The target is an archaeal sulfurtransferase of the TusA family, and the binder is a nanobody.

Target sequence: MSAGEGVGGGRGDRGGIPAGDYSVVAELDISGRSRKCVDSPLVSLTRAMSALRPGEAVLVRFDPERTPARAIRLMATKRGLGFAILSAGEVHSCLIYSPR

Starting nanobody: DVQLVESGGGLVQPGGSLRLSCAASGDTSHLGPMGWYRQAPGKQRELVATITVGGITKYADSVKGRFTISRDNAKNTVYLQMNSLRPEDTAVYYCNAVLEPSDDYLEYYWGQGTLVTVSS

This is the structural model for those sequences.
């Protein structure tokens, strides 16, 4: 079928967050800039991901200069978890979820 | 280059409703999540709601149950239905859109904002 105008309206599901209710069981803010604290963003993130059960999610706020989005994605996919960016700005946010 | 155009702001009495719209235009081929933020005088900009291409939503606790975000993927437009408005909802509301052309690269864009005033 010729669209003629080349409007790219077609879409399939691109593999983002599956439709459905995910229960957010934790919200982490790892965007902090204090290097004087002993808190470890990666330890907190690892703990939250390890605790997820199918249908659950963790919301993560992060500073892309400190923690690149791809690093979080790799951590999640290594554990069989899903990853989706929810927002981007000075601070980014993403959802890490355990597929049902 | 993506442009975001908000509309639907205005003055409304407490308990009233408003519907905000934001249309994305330009190079939208990798358009991902869209959402709404707000900034009240003297406060930092805060997330109100986001929605993914697949329809997964997230709301701030302060608006849950009163606001509903939706999107029309064919029109690249996001909406925010705001019900039971309160004076503390008064703010400039900003549309946000994220593009993901690759895993290593995110682009994000802000609209110019639309003012919502909730006052007697």
């Amino acid at each position: 079928m010729s669209a003629g105008e080349g409007v790219g309206g077609g879409r399939g599901d691109r593999g983002g967050i599956p439709a459905g209710d995910y229960s957010v069981v934790a919200e982490l803010d790892i965007s902090g800039r204090s290097r004087k604290c002993v808190d470890s963003p990666l330890v907190s993130l690892t703990r939250a991901m390890s605790a997820l059960r199918p249908g659950e999610a963790v919301l993560v706020r992060f500073d892309p200069e400190r923690t690149p989005a791809r690093a979080i994605r790799l951590m999640a996919t290594k554990r069989g978890l899903g990853f989706a960016i929810l927002s981007a700005g000075e601070v980014h946010s993403c959802l890490i979820y355990s597929p049902r | 280059d993506v442009q975001l155009v908000e509309s639907g702001g205005g003055l409304v009495q407490p308990g009233g409703s408003l519907r905000l719209s934001c249309a994305a235009s330009g190079d939208t081929s990798h358009l991902g999540p869209m959402g709404w933020y707000r900034q009240a005088p003297g406060k930092q900009r805060e997330l109100v709601a986001t929605i993914t291409v697949g329809g997964i939503t997230k709301y701030a606790d302060s608006v849950k149950g009163r606001f509903t975000i939706s999107r029309d993927n064919a029109k690249n437009t996001v909406y925010l239905q705001m019900n039971s408005l309160r004076p503390e909802d008064t703010a400039v509301y900003y549309c946000n859109a994220v593009l993901e052309p690759s895993d290593d690269y995110l682009e994000y864009y802000w609209g110019q904002g639309t003012l919502v005033t909730v006052s007697s």

The site on the target is built around β-strands that carry Leu59, Phe83 to Ser87, His92, Leu95 and Tyr97. Nearby lie loop residues such as Tyr22 and Ala88, and a helix bearing Ala69, Arg70 and Arg73. Both chains are numbered sequentially, so nanobody positions do not follow an antibody numbering scheme. All structures and binding outcomes here are computational predictions, not measurements. Each mutant is made from the working design, the best nanobody up to that point, and compared with it.

The first mutant, P33I, replaces a proline in CDR1. The starting nanobody has no reliably modelled position on the target, so no contacts can be assigned to Pro33. The mutation is expected to reduce affinity and is dropped. The mutant cannot be placed reliably either, leaving the cause unknown.

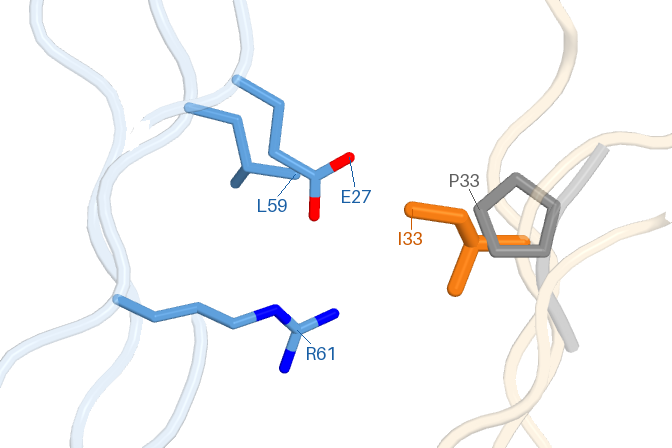
P33I near target Glu27, Leu59 and Arg61, with the old side chain in gray, the new one in orange and target residues in blue. Only one of the repeated predictions is pictured each time, with dashes for its possible hydrogen bonds; the text follows the consensus of the predictions, so the two can differ.

S29Y+Y105N adds an aromatic ring to CDR1 and removes one from CDR3, again at positions with no assignable contacts. The pair is expected to enhance affinity, and this mutant becomes the working design. The complex can now be modelled with confidence, yet Tyr29 only grazes target Arg11 and Asn105 has no persistent partner. These contacts explain little, and neither mutation can be credited alone.

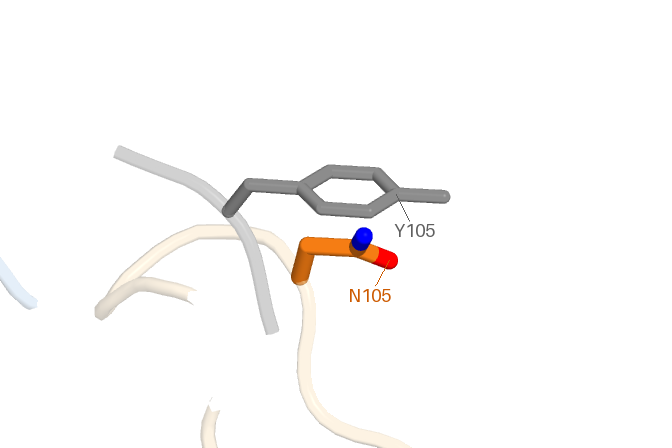
Y105N, with no target residue close enough to be drawn.

I56T alters CDR2, where Ile56 rests against the rings of target Tyr22 and Tyr97. A large reduction in affinity is expected, so isoleucine stays. The mutant has no dependable binding geometry. Threonine is branched like isoleucine but smaller and polar, and it probably cannot provide the nonpolar surface that suits these two rings.

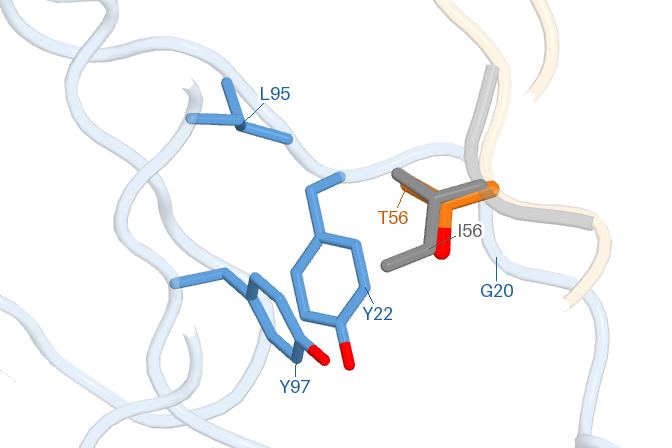
I56T beside target Tyr22, Leu95 and Tyr97.

In CDR3, Tyr108 lies against target Ala88 and Gly89. Shrinking it with Y108N is expected to enhance affinity, and the mutation is kept. Asn108 still touches Ala88 and forms a hydrogen bond to its backbone. The nanobody also shifts, bringing its Glu100 against target Ile85. A compact polar side chain may fit this loop more easily than a bulky ring.

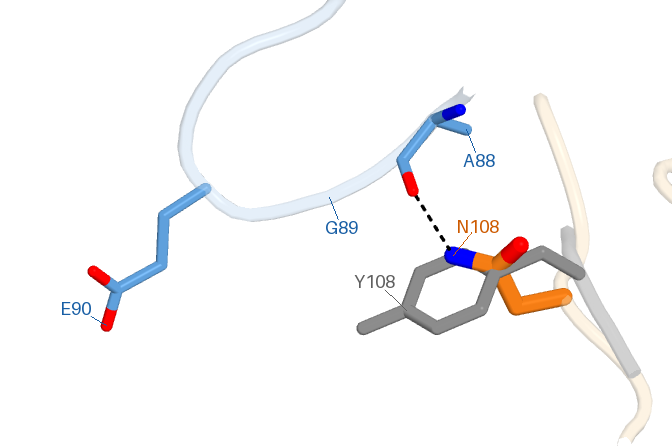
Y108N beside target Ala88, Gly89 and Glu90.

D104G removes a CDR3 side chain that lies against target Arg70 and forms a salt bridge with it. This mutant is expected to have reduced affinity and is set aside. Gly104 makes no lasting contact, the nanobody moves, and its neighboring Asp103 loses its packing against target Ala69, Arg70 and Arg73. The charge pair probably helps hold this stretch of CDR3 against the helix, though glycine's flexibility may also contribute.

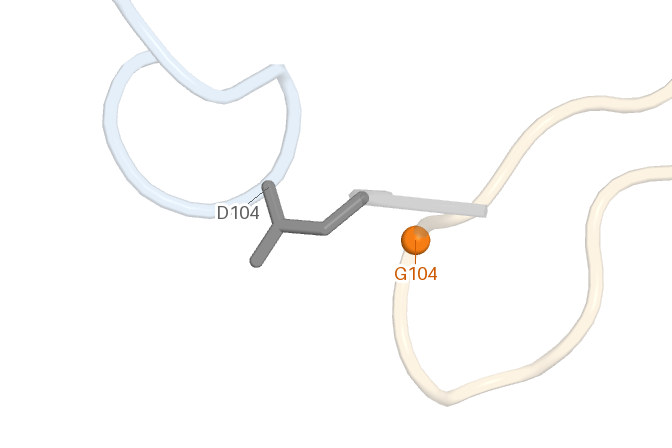
D104G, with no target residue within drawing distance.

H30Y+K58L changes two loops. His30 in CDR1 just brushes target Gly10, while Lys58 in CDR2 forms a salt bridge with target Glu27. Together the mutations are expected to enhance affinity, and both enter the working design. In the adjusted complex, Tyr30 has no steady partner and Leu58 meets target Leu59. Nonpolar packing may be worth more here than a salt bridge, which must compete with water, but the two mutations are not tested separately.

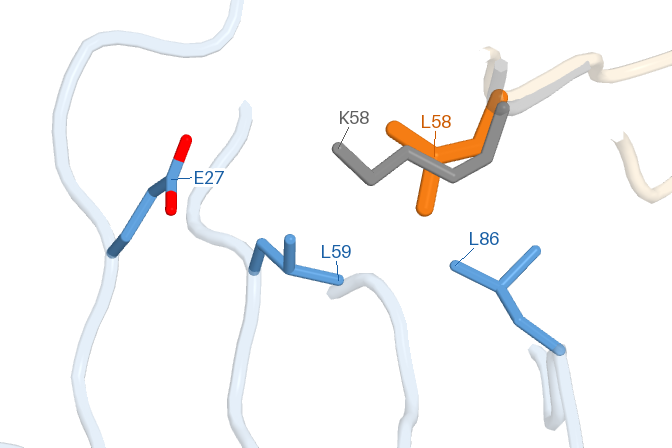
K58L near target Glu27, Leu59 and Leu86.

Thr52 in CDR2 touches target Asp13 and forms a hydrogen bond with it. T52Y retains a hydroxyl group but places it at the end of a large ring. The mutation is expected to reduce affinity sharply and is discarded. No reliable complex emerges, suggesting that tyrosine is too large or cannot reproduce threonine's short-range hydrogen bond.

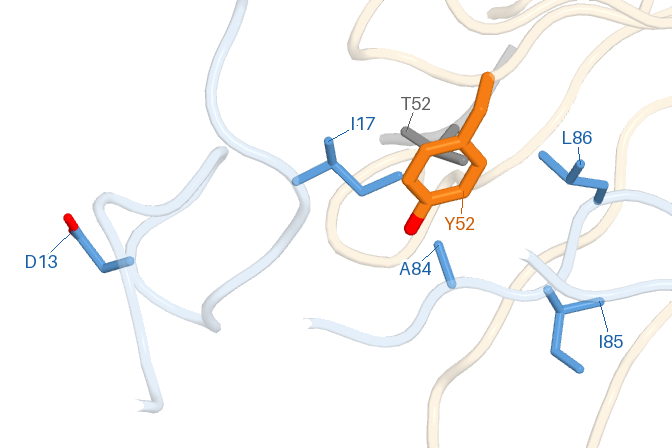
T52Y near target Asp13, Ile17 and Ala84 to Leu86.

V53A+D103E shortens one side chain and lengthens another. Val53 in CDR2 makes glancing contact with target Val7 and Asp13. Asp103 sits against target Ala69, Arg70 and Arg73, forming a salt bridge with the last. Affinity is expected to stay about the same, and the working design is unchanged. With some repositioning, Ala53 loses contact, while Glu103 gives up Ala69 but keeps both arginines and the salt bridge. Preserving the charge appears to matter more than exact length, although the two mutations could offset each other.

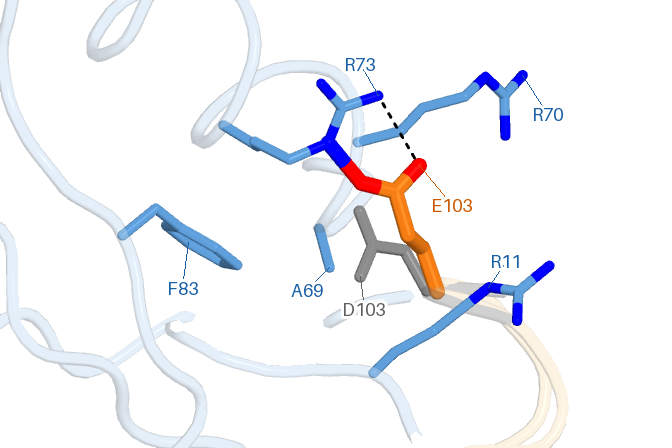
D103E near target Ala69, Arg70 and Arg73.

P33M+N108L introduces two flexible nonpolar side chains. In the working design, Pro33 contacts target Ile85 and Leu86, and Asn108 is hydrogen bonded to the backbone of target Ala88. The expected result is reduced affinity, so neither mutation is kept. Met33 touches target Ile85, Ser87 and Ala88, while Leu108 meets Ala88 without a hydrogen bond.

The nanobody also settles differently. Its Ser102 gains a backbone hydrogen bond to target Arg73 and its Leu106 reaches target Ala69, but its Leu58, Val98 and Asp103 lose their respective contacts with target Leu59, Ala88 and Ala69. The gains apparently fail to offset the losses, and either mutation could be responsible.

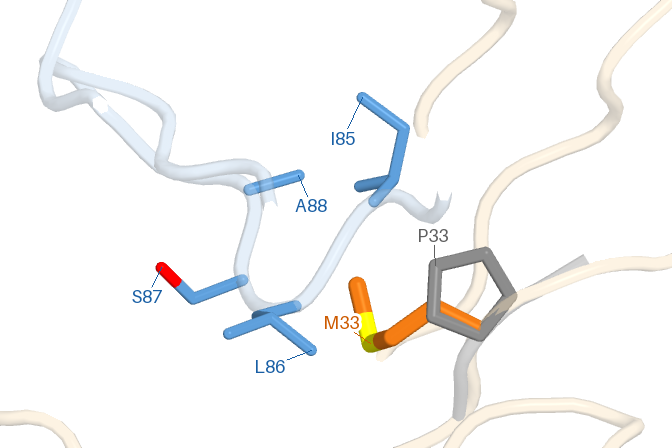
P33M beside target Ile85, Leu86, Ser87 and Ala88.

T52K+D103Y replaces the threonine that bonds to target Asp13 and the aspartate that pairs with target Arg73. Affinity is expected to be greatly reduced, and the pair is rejected. The mutant cannot be positioned with confidence. Lysine could in principle pair with Asp13 but may be too long, and tyrosine has no negative charge to offer Arg73. Their separate effects are unknown.

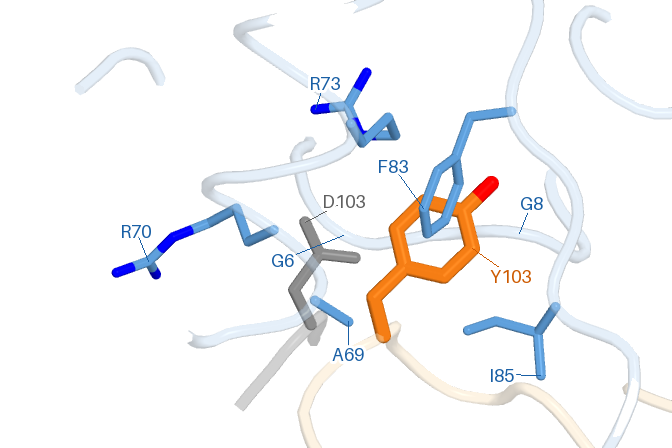
D103Y near target Ala69, Arg70, Arg73 and Phe83.

V98P+L106T changes two nonpolar CDR3 residues. Val98 touches target Ala88, and Leu106 nestles against target Ile85, Ala88 and His92. This combination is expected to reduce affinity substantially and is not carried forward. The model no longer finds a convincing placement. Proline may distort the base of the loop, threonine may cover the nonpolar patch poorly, or both.

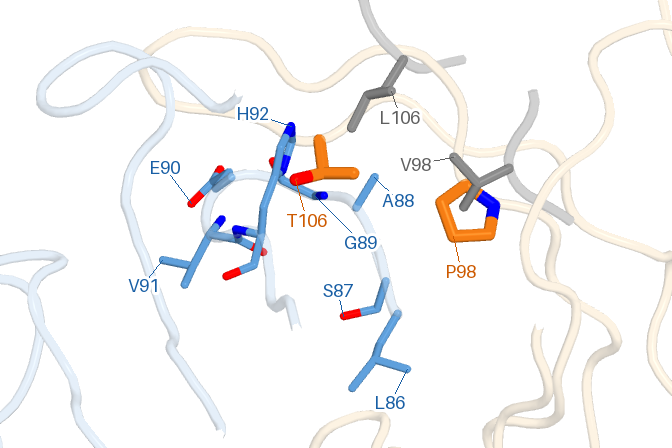
V98P+L106T near target Leu86 to His92.

Thr50 in CDR2 lies against target Leu86, and T50F offers that leucine a large nonpolar partner. A steep reduction in affinity is expected, so threonine remains. The mutant lacks a well-defined bound position. Phenylalanine and leucine are chemically compatible, which suggests a problem of space or the loss of threonine's hydroxyl group.

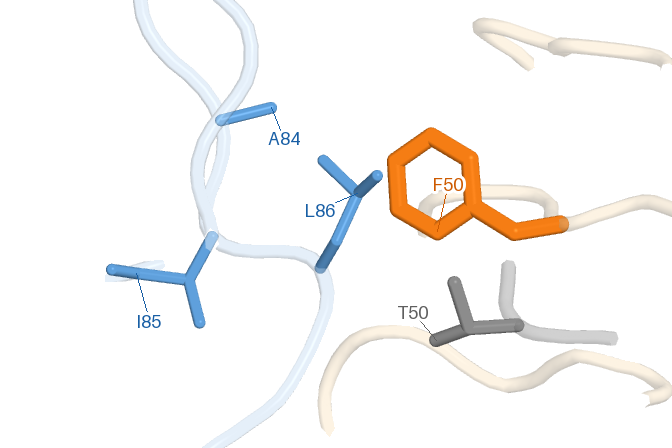
T50F beside target Ala84, Ile85 and Leu86.

G55R+L58P alters CDR2 at Gly55, which has no consistent target contact, and Leu58, which touches target Leu59. The mutations are expected to reduce affinity by a wide margin and are dropped. The nanobody shifts so that Arg55 skims target Gly20 and Pro58 meets target Leu86 and Leu95. These contacts do not explain the size of the loss. Removing a glycine and adding a proline both restrict the backbone, so either may strain CDR2.

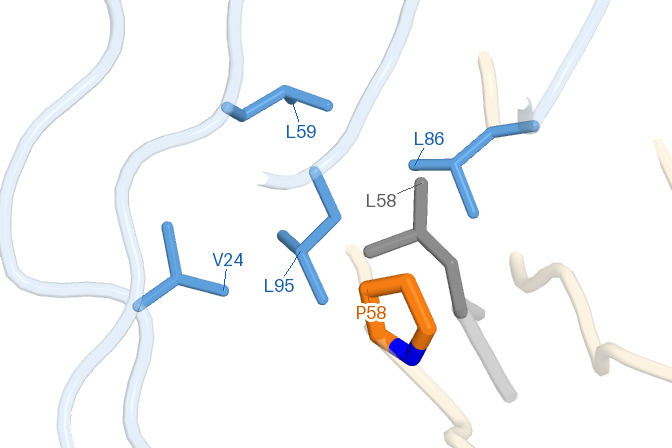
L58P near target Val24, Leu59, Leu86 and Leu95.

P101Y replaces a CDR3 proline that makes no steady contact with the target. The mutation is expected to enhance affinity and joins the working design. Tyr101 has no regular partner either, but the nanobody's Asp104 gains hydrogen bonds to the backbone of target Ala69 and Arg70. The benefit is probably indirect: without the rigid proline, the loop may present Asp104 more favorably to the helix.

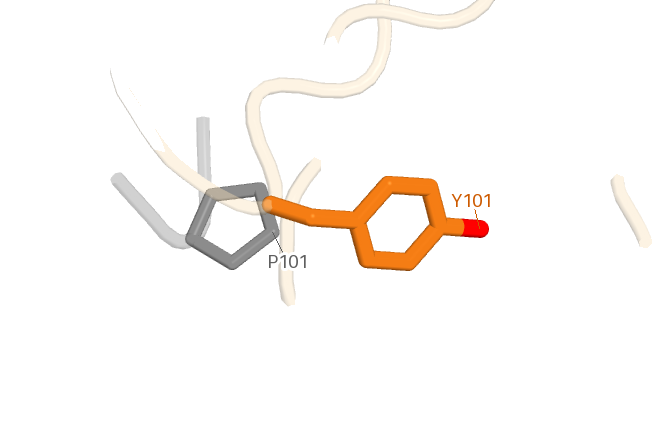
P101Y, with no target residue near enough to be shown.

D104W puts tryptophan in place of that aspartate, which now combines the two hydrogen bonds with its salt bridge to target Arg70. The mutant is expected to have greatly reduced affinity, and Asp104 is retained. Trp104 leans against Arg70 but makes none of these polar interactions, and as the nanobody moves, its Asp103 loses target Ala69. Together with D104G, this suggests that the position needs a carboxylate and that bulk is no substitute.

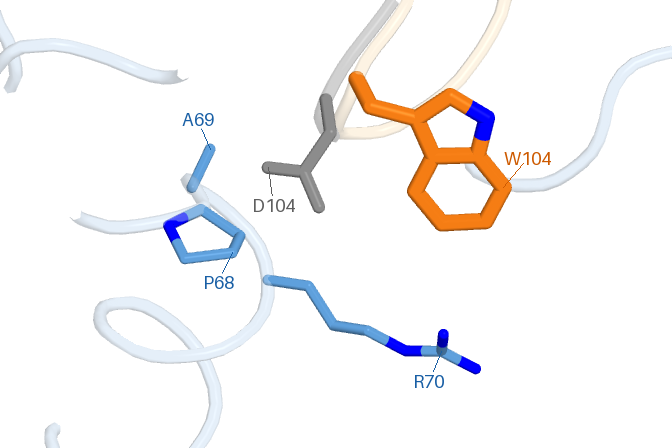
D104W beside target Pro68, Ala69 and Arg70.

N108D exchanges an amide for a carboxylate of similar size, at the residue hydrogen bonded to the backbone of target Ala88. Little change in affinity is expected, and the working design keeps asparagine. Asp108 still touches Ala88 but lacks the hydrogen bond. The earlier benefit of Y108N may therefore owe more to a small polar side chain than to that particular bond.

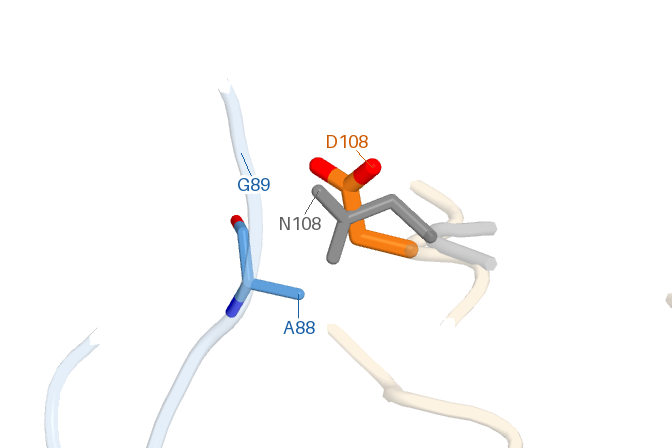
N108D beside target Ala88 and Gly89.

T50I+L106R changes Thr50, now only lightly touching target Leu86, and Leu106, which still contacts target Ile85, Ala88 and His92. It is expected to reduce affinity severely and is discarded. No trustworthy complex is obtained. Arginine brings a charge to a largely nonpolar patch, while isoleucine, like phenylalanine before it, adds bulk and removes the hydroxyl at position 50. Either could account for the loss.

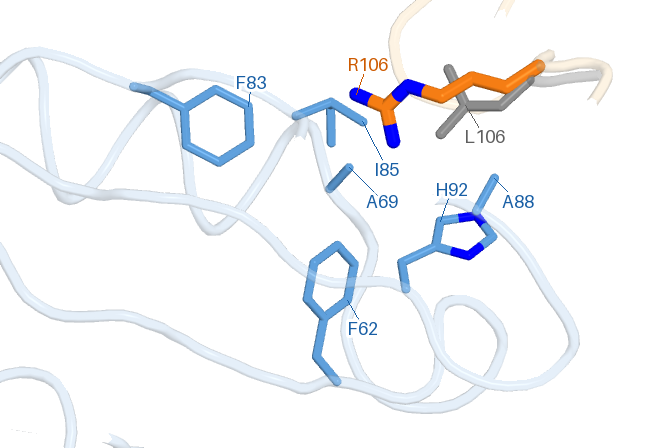
L106R near target Phe83, Ile85, Ala88 and His92.

The best design overall carries S29Y+H30Y+K58L+P101Y+Y105N+Y108N. It has a confidently modelled interface and is expected to have far higher affinity than the starting nanobody.

Final nanobody: DVQLVESGGGLVQPGGSLRLSCAASGDTYYLGPMGWYRQAPGKQRELVATITVGGITLYADSVKGRFTISRDNAKNTVYLQMNSLRPEDTAVYYCNAVLEYSDDNLENYWGQGTLVTVSS

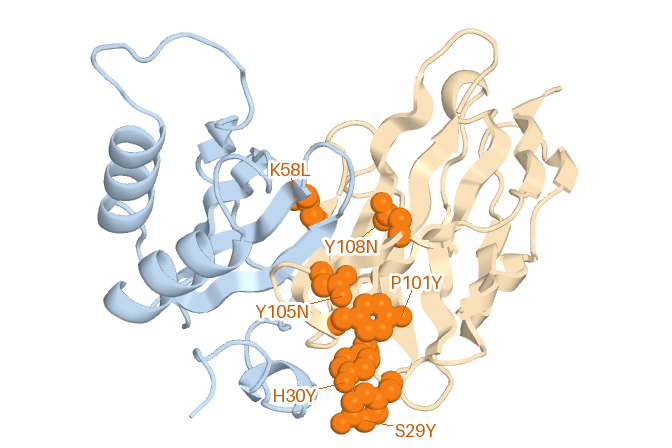
The final complex, with the target in pale blue, the nanobody in pale orange and side chains that differ from the start as orange spheres.

For this target, the predictions favor nonpolar packing along the strands and acidic residues at the helix. The nanobody's Ile56 covers target Tyr22 and Tyr97, and its Leu58 meets target Leu59. Its Pro33, Val98 and Leu106 share the target surface formed by Ile85 to Ala88 and His92. At the helix, nanobody Asp104 pairs with target Arg70 and bonds to the backbone, while Asp103 pairs with target Arg73, a role that glutamate also appears able to fill. Position 108 suits a small polar residue beside target Ala88, and tyrosine is preferred to proline at 101 despite making no steady contact.

The predictions argue against enlarging Thr50 or Thr52, swapping Ile56 for a smaller polar residue, or removing the charge at 104. On the weaker evidence of paired mutations, they also discourage losing the charge at 103, putting polar or charged residues at 106, and introducing proline at 58 or 98.